The target is a TetR family transcriptional regulator from Pseudonocardia ammonioxydans.

Target sequence: MARKKSLDQGPVLRGQILARASELFYERGYAATSIRDIADAVEISSSTMYHHFTNKQEVLRSIVVGFMVDFNAATLPVLADGDRTVTDRLDEVIRIHIEMSDDRRPELLVGNPIRYALSVDEQEEGIALQARYHDAVLALVEEGRATGELDVRDAGIATMALLDMLNGIREWYAPDGRLDREEVVQDYIALARNLLRARDTAGTESTAATAAAR

Starting minibinder sequence: MSISVYVEAARHFFGNAEGAAQFLLAAARKVKESGDESKREIARKLAEYLEWRYGRNPDFREVLELAEELLA

A model of the two together, with the target as the first chain:
Amino acid sequence: MARKKSLDQGPVLRGQILARASELFYERGYAATSIRDIADAVEISSSTMYHHFTNKQEVLRSIVVGFMVDFNAATLPVLADGDRTVTDRLDEVIRIHIEMSDDRRPELLVGNPIRYALSVDEQEEGIALQARYHDAVLALVEEGRATGELDVRDAGIATMALLDMLNGIREWYAPDGRLDREEVVQDYIALARNLLRARDTAGTESTAATAAAR
Amino acid sequence: MSISVYVEAARHFFGNAEGAAQFLLAAARKVKESGDESKREIARKLAEYLEWRYGRNPDFREVLELAEELLA
């Protein structure tokens, strides 16, 4: 039975615990971080911490699987939305990818986030979630190639290149506050469209006229 | 779902090829220890990718050879 006086605070506290745990795991390493260290960092009692999570393994799984479930919930409906052009869906998915990579950066960066502490079955669960996203992106690229909206010789290779580019953002994008996130989003959209040689309505009508403008 | 999609997902899930290689060994050990056929197909797909891409790298060659023995 949920306690009435803490109904709105429970999910918020759980989210704070996971965010702070992600930072500690990233900064100190998983093995070096105790469940009590997490409780101290959030400024709650160990008893309160154990009401949310039984052990450190449960915290790590919640971080990794939770992020990936949320990521797929945001991206997969967009990728599958047949009422939108391929390039519209591509642009929005790139935005979501970058925005979630920034907004949930500690969860993303929990160093190869599940490999050491997750069971093989938990690792397989995470890989399957990742594969659903990759497969949906491949399907989008295949659709674009079939319609002529994209000009790629091999959808598999093009998808690999695109996803390497997007998943690689965590290796160089630093939250130092000097980069305008919207500019990064727009730059990545432009790069992805160039990579896939997108031929949407802007690309089909006006190339010669644009060149004449100097 | 194609083999290349699943294998690339594994590489990206771990953030590097080393993580994918460690998953390969863990999956192969599960096949040997428990006969888990779901892990066999996954492990084979991943081994084929890592062999194709990293088979000339001595560090990965040892991993691939051990995985092959475990999956035999």
């Amino acid at each position: 039975m949920a306690r009435k006086k803490s109904l709105d605070q429970g999910p918020v506290l759980r989210g704070q615990i996971l965010a702070r745990a992600s930072e500690l795991f990233y900064e100190r390493g998983y093995a070096a971080t105790s469940i009590r260290d997490i409780a101290d960092a959030v400024e709650i009692s160990s008893s309160t911490m154990y009401h949310h999570f039984t052990n450190k393994q449960e915290v790590l799984r919640s971080i990794v699987v939770g992020f990936m479930v949320d990521f797929n919930a945001a991206t997969l409906p967009v990728l599958a939305d047949g009422d939108r052009t391929v390039t519209d869906r591509l642009d929005e998915v790139i935005r979501i990818h970058i925005e979630m990579s920034d907004d949930r950066r500690p969860e993303l960066l929990v160093g190869n986030p599940i490999r050491y502490a997750l069971s093989v079955d938990e690792q397989e669960e995470g890989i399957a979630l990742q594969a659903r996203y990759h497969d949906a992106v491949l399907a989008l690229v295949e659709e674009g190639r079939a319609t002529g909206e994209l000009d790629v010789r091999d959808a598999g290779i093009a998808t690999m290149a695109l996803l390497d580019m997007l998943n690689g953002i965590r290796e160089w994008y630093a939250p130092d506050g000097r980069l305008d996130r919207e500019e990064v989003v727009q730059d990545y959209i432009a790069l992805a469209r160039n990579l896939l040689r997108a031929r949407d309505t802007a690309g089909t009508e006006s190339t010669a006229a644009t060149a004449a403008a100097r | 779902m194609s083999i290349s999609v699943y294998v690339e997902a594994a590489r990206h899930f771990f953030g590097n090829a080393e993580g994918a290689a460690q998953f390969l060994l863990a999956a192969a050990r599960k096949v040997k220890e428990s006969g888990d056929e779901s892990k066999r197909e996954i492990a084979r797909k991943l081994a084929e990718y890592l062999e194709w891409r990293y088979g000339r790298n001595p560090d990965f060659r040892e991993v691939l050879e051990l995985a092959e023995e475990l999956l035999a």

All structures and effects on binding described here are computed, not measured.

What does E8S+N16L do to the starting design, our first reference? It is expected to reduce affinity sharply. The binder's Glu8, in helix 1, lies against the target's Met160 and near the like-charged Asp164, while loop residue Asn16 has no steady partner. Serine removes that repulsion but offers less surface. The mutant cannot be placed reliably, leaving the cause open.

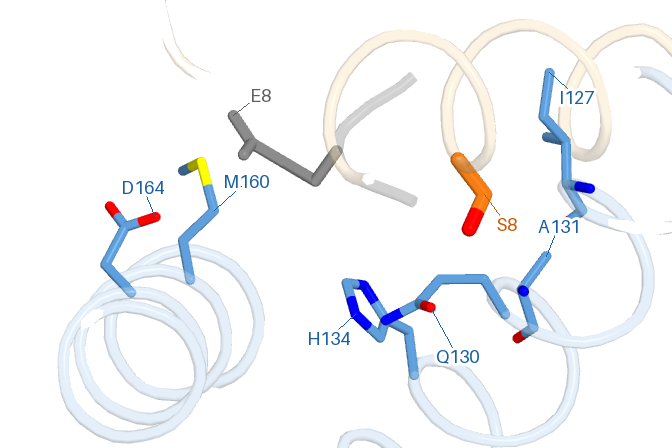
E8S on the reference pose near the target's Met160 and Asp164, with the old side chain gray, the new one orange and target residues blue. Each close-up shows one of several predicted models, with close polar atoms joined by dashes; a bond that most other predictions lack is treated as absent in the text.

How does F14H+K39Q fare? It is predicted to bind far worse, and its position on the target is uncertain. Phe14 in helix 1 normally rests on the target's Arg115, Gln123 and Ile127, and Lys39 in helix 3 forms salt bridges to the target's Asp121 and Glu124. Histidine is more polar and glutamine is uncharged, so either could contribute.

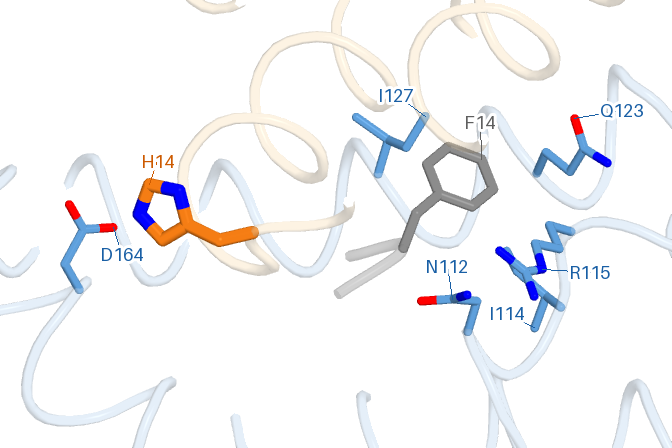
F14H overlaid on the reference pose, near the target's Arg115, Gln123 and Ile127.

What about E8D+G15A? This mutant is predicted to destabilize the complex, and no dependable binding mode emerges. Aspartate keeps the charge at position 8 with less reach toward the target's Met160. Gly15 only grazes the target's Asn112 and Arg170, but its loop may need glycine's flexibility.

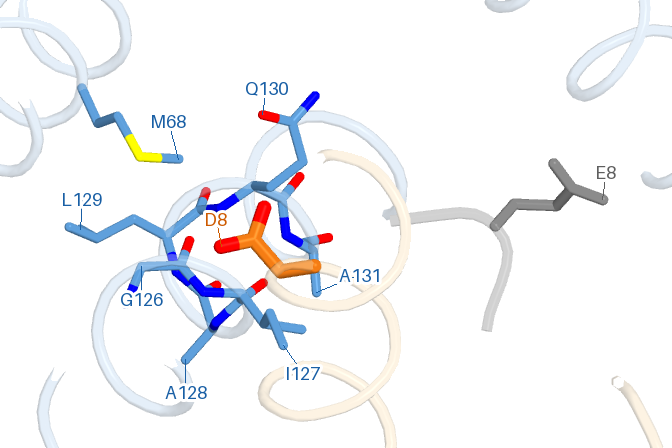
E8D on the reference pose, with the target's Met68 and Gly126 through Ala131.

Does helix 1 accept A10R+F14S? A large drop in affinity is expected, with no clear docking arrangement. Ala10 and Phe14 both touch the target's Ile127. A long charged side chain and a small polar one are plausibly poor substitutes beside this hydrophobic residue.

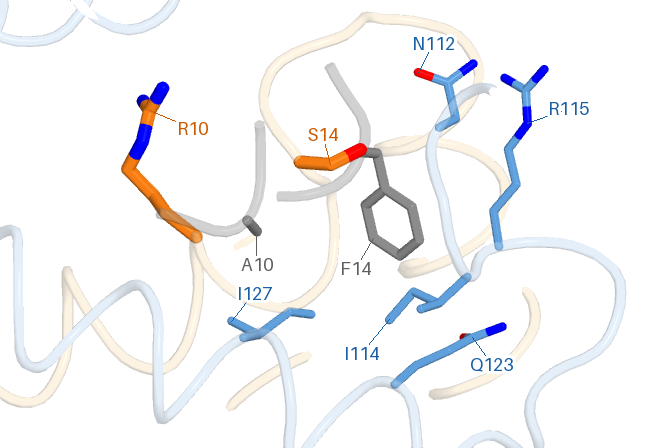
A10R+F14S on the reference pose, near the target's Arg115, Gln123 and Ile127.

What happens with M1P, at the binder's N terminus? It is predicted to stabilize the complex greatly and becomes the reference. Met1 sits against the target's Ala131, whereas proline only brushes Ala131 and Asp135. The contacts do not explain the gain, though a more rigid lead-in to helix 1 might.

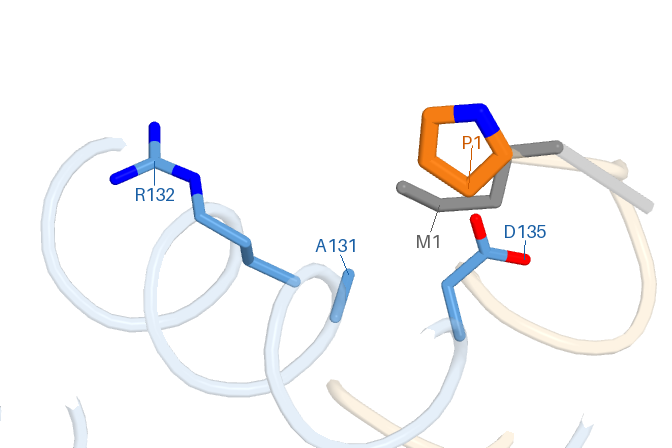
M1P beside the target's Ala131, Arg132 and Asp135.

And Y6A+F13N, both in helix 1? The prediction is much worse binding, without a trustworthy placement. Tyr6 covers the target's Ile127. Phe13 nestles among the target's Met68, Arg115, Gln123, Gly126 and Ile127, its backbone hydrogen bonding to Arg115. Removing both rings probably leaves this surface poorly filled.

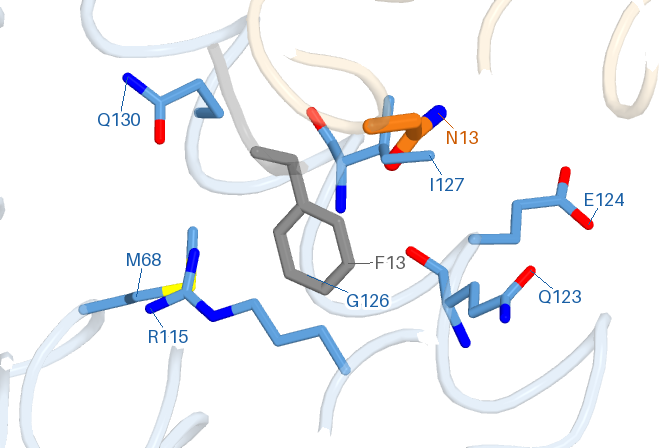
F13N on the reference pose, among target residues including Met68, Arg115 and Ile127.

What comes of E8D+A26I? It is expected to reduce affinity substantially. Asp8 still reaches the target's Met160, and Ile26 in helix 2 presses on the target's Val120, which alanine hardly reached. However, the binder's Phe23 loses Val120 and Glu124. The bulkier neighbor may displace it, although new target contacts form elsewhere and neither replacement is tested alone.

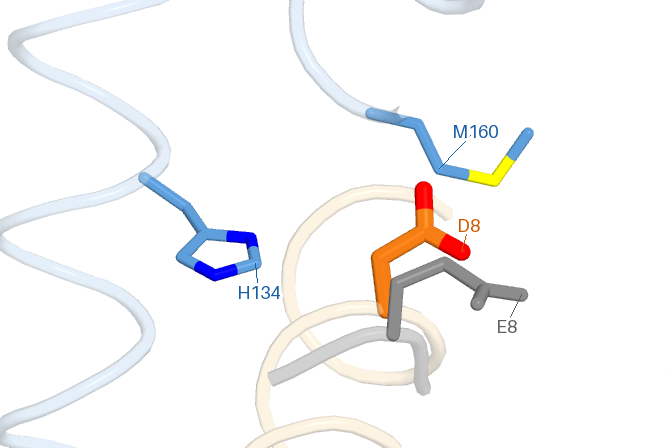
E8D with the target's His134 and Met160.

Does A47R, in helix 3, matter? It does: the mutant is predicted to bind far worse. Neither side chain steadily touches the target, yet the binder's Lys30 loses its salt bridge to the target's Asp121, and its His12 leaves the target's Leu163. The effect appears indirect, perhaps through altered packing of the binder's helices.

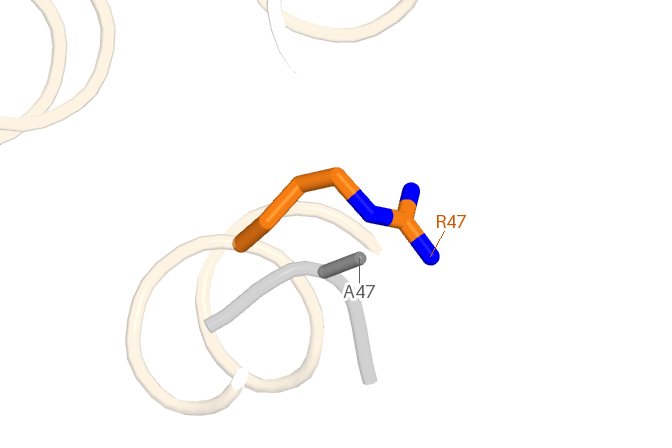
A47R, with the old binder laid onto the new pose and no target residue close enough to draw.

How does helix 1 respond to V5R+A10L? The pair is predicted to destabilize the complex severely. Val5 fits against the target's Ala131, His134 and Asp135; arginine instead forms a salt bridge with Asp135 and touches Leu138. Leu10 keeps alanine's contact with the target's Ile127. Meanwhile, the binder's Asn16, Phe23 and Lys30 lose their links to Tyr116, Val120 and Asp121, respectively, suggesting that the added bulk shifts the binder.

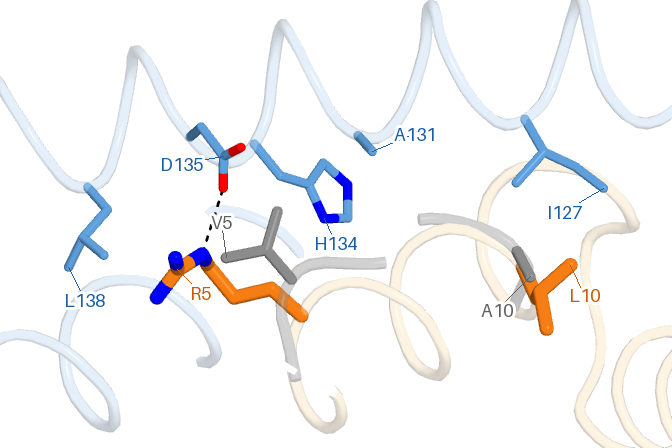
V5R+A10L with the target's Ile127, Ala131, His134, Asp135 and Leu138.

What is the effect of F23E, in helix 2? Expected affinity falls steeply, and the binder finds no well-defined position. Phe23 spans the target's Val120, Gln123, Glu124 and Ile127. Glutamate would put a negative charge beside Glu124 and remove the ring's hydrophobic cover, a likely reason for the loss.

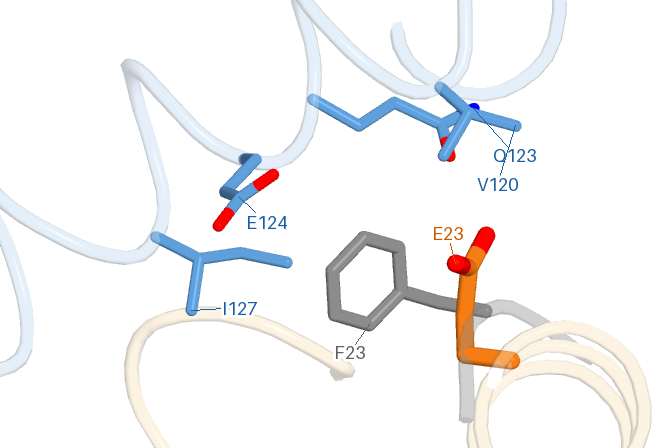
F23E on the reference pose, facing the target's Val120, Gln123, Glu124 and Ile127.

How about V5I+F23L? This mutant is predicted to bind much worse. Ile5 trades the target's Ala131 for Leu138 while keeping His134 and Asp135. Leu23 retains only a faint touch on the target's Gln123. Hydrophobicity alone may not replace a broad ring, though Ile5 could share the blame.

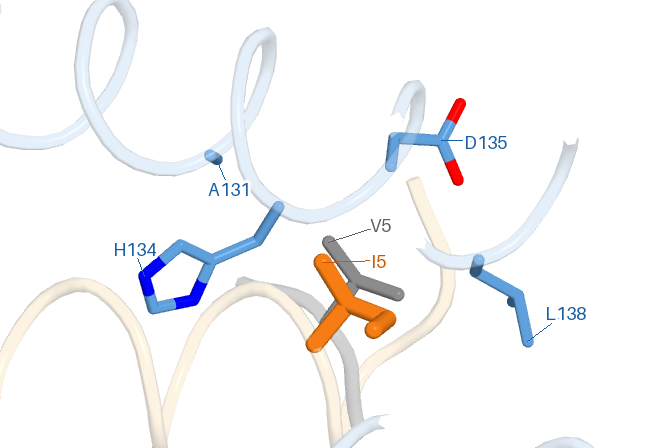
V5I with the target's Ala131, His134, Asp135 and Leu138.

Where does A27I+A43L lead? It is expected to enhance affinity, and both replacements enter the reference. Neither alanine had a steady target contact. Ile27 in helix 2 now skims the target's Val120 and Glu124, while Leu43 in helix 3 stays off the interface. The binder's Ala26 also settles onto Val120, and its Gly19 backbone hydrogen bonds to the target's Tyr116. Better seating of helix 2 may be responsible.

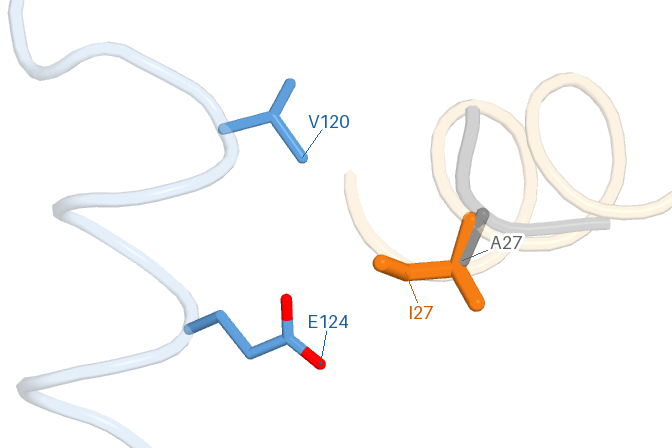
A27I next to the target's Val120 and Glu124.

What does A9I+G19Q bring? It is predicted to destabilize the complex strongly. Ile9 adds the target's Ile127 to alanine's contacts with Gln130, Ala131 and His134, but the binder's Val5 and Ala10 lose contacts of their own. Gln19 leans on the target's Tyr116 without glycine's backbone hydrogen bond. Either position may be too tight for extra bulk.

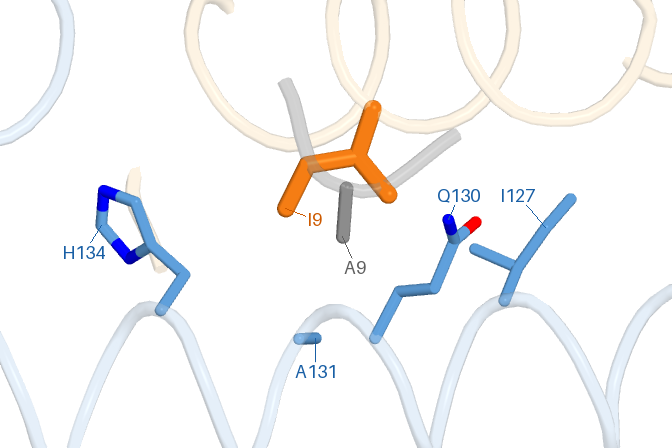
A9I among the target's Ile127, Gln130, Ala131 and His134.

How is I27N received? The mutant is predicted to bind far worse and cannot be positioned with confidence. Ile27's light contact with the target's Val120 and Glu124 hardly accounts for this. Asparagine is polar and less helix-friendly than isoleucine or the original alanine, so it may unsettle helix 2.

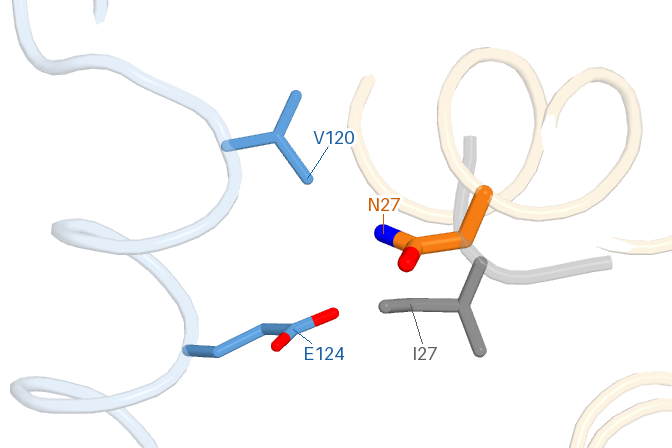
I27N on the reference pose, beside the target's Val120 and Glu124.

What follows from K30R+E68R? The pair is predicted to stabilize the complex and is carried forward. In helix 2, Lys30 pairs with the target's Asp121, whereas arginine's broad charged group bridges to both Asp121 and Glu124. This may outweigh some contacts lost along helix 1. Position 68, in helix 4, has no steady target partner before or after, but its charge reversal could also contribute.

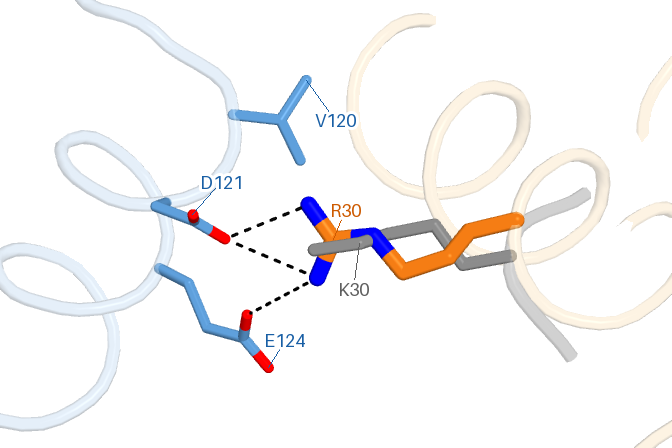
K30R with the target's Val120, Asp121 and Glu124.

What does A9M+Q22G do? It is expected to reduce affinity. Met9 adds contact with the target's His134 and a backbone hydrogen bond to Gln130, but the binder's Arg11 loses its salt bridge to the target's Asp164. Gly22 gives up glutamine's slight contact with the target's Tyr116 and may loosen helix 2. As with Ile9, extra local contacts come with losses nearby.

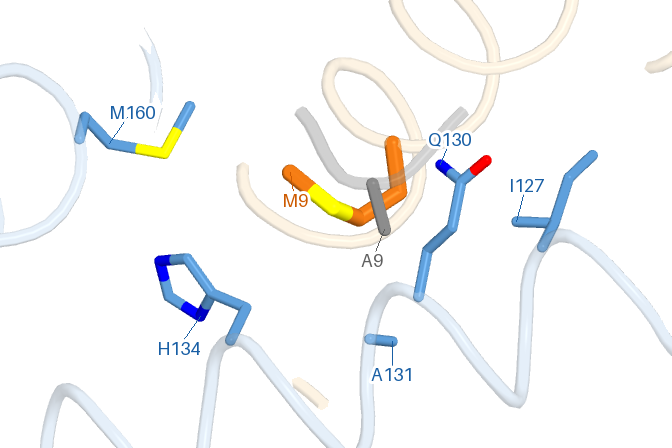
A9M near the target's Ile127, Gln130, Ala131, His134 and Met160.

The best design overall carries M1P+A27I+K30R+A43L+E68R. It is predicted to bind far better than the start, with a confidently modelled interface.

Its sequence: PSISVYVEAARHFFGNAEGAAQFLLAIARRVKESGDESKREILRKLAEYLEWRYGRNPDFREVLELARELLA

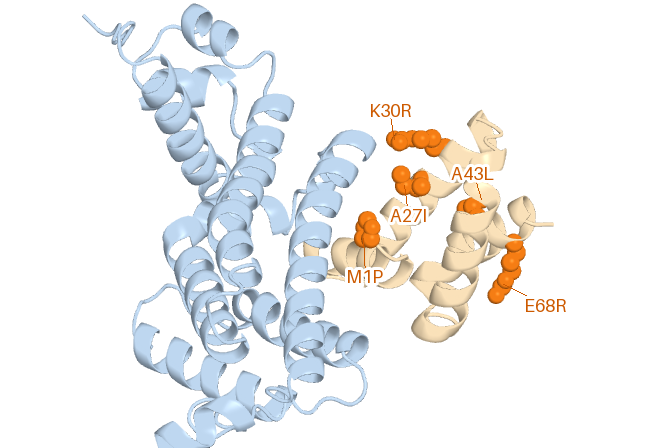
The whole final complex, with the target pale blue, the binder pale orange and side chains changed from the start as orange spheres.

What does this target want from a binder? The predictions favor aromatic cover around its Ile127, supplied by the binder's Tyr6, Phe13, Phe14 and Phe23. The evidence is most direct for Phe23, since the others changed only in pairs. They also favor proline at position 1 and compact residues at 5, 9, 10, 19 and 26, close to the target's helices.

Around that core, the favored design meets acidic target residues with positive charge: Arg30 pairs with Asp121 and Glu124, and Arg11 with Asp164. Its His12 and Asn16 hydrogen bond to the target's Asp164 and Tyr116, respectively. Hydrophobic Ile27 is preferred to asparagine, and it improves on alanine when accompanied by Leu43.

The predictions argue against trading the rings for small or polar side chains, placing an acid at position 23, or putting arginine at 47, even though it makes no steady target contact. They also discourage adding bulk merely to gain a contact, which repeatedly coincides with lost contacts elsewhere.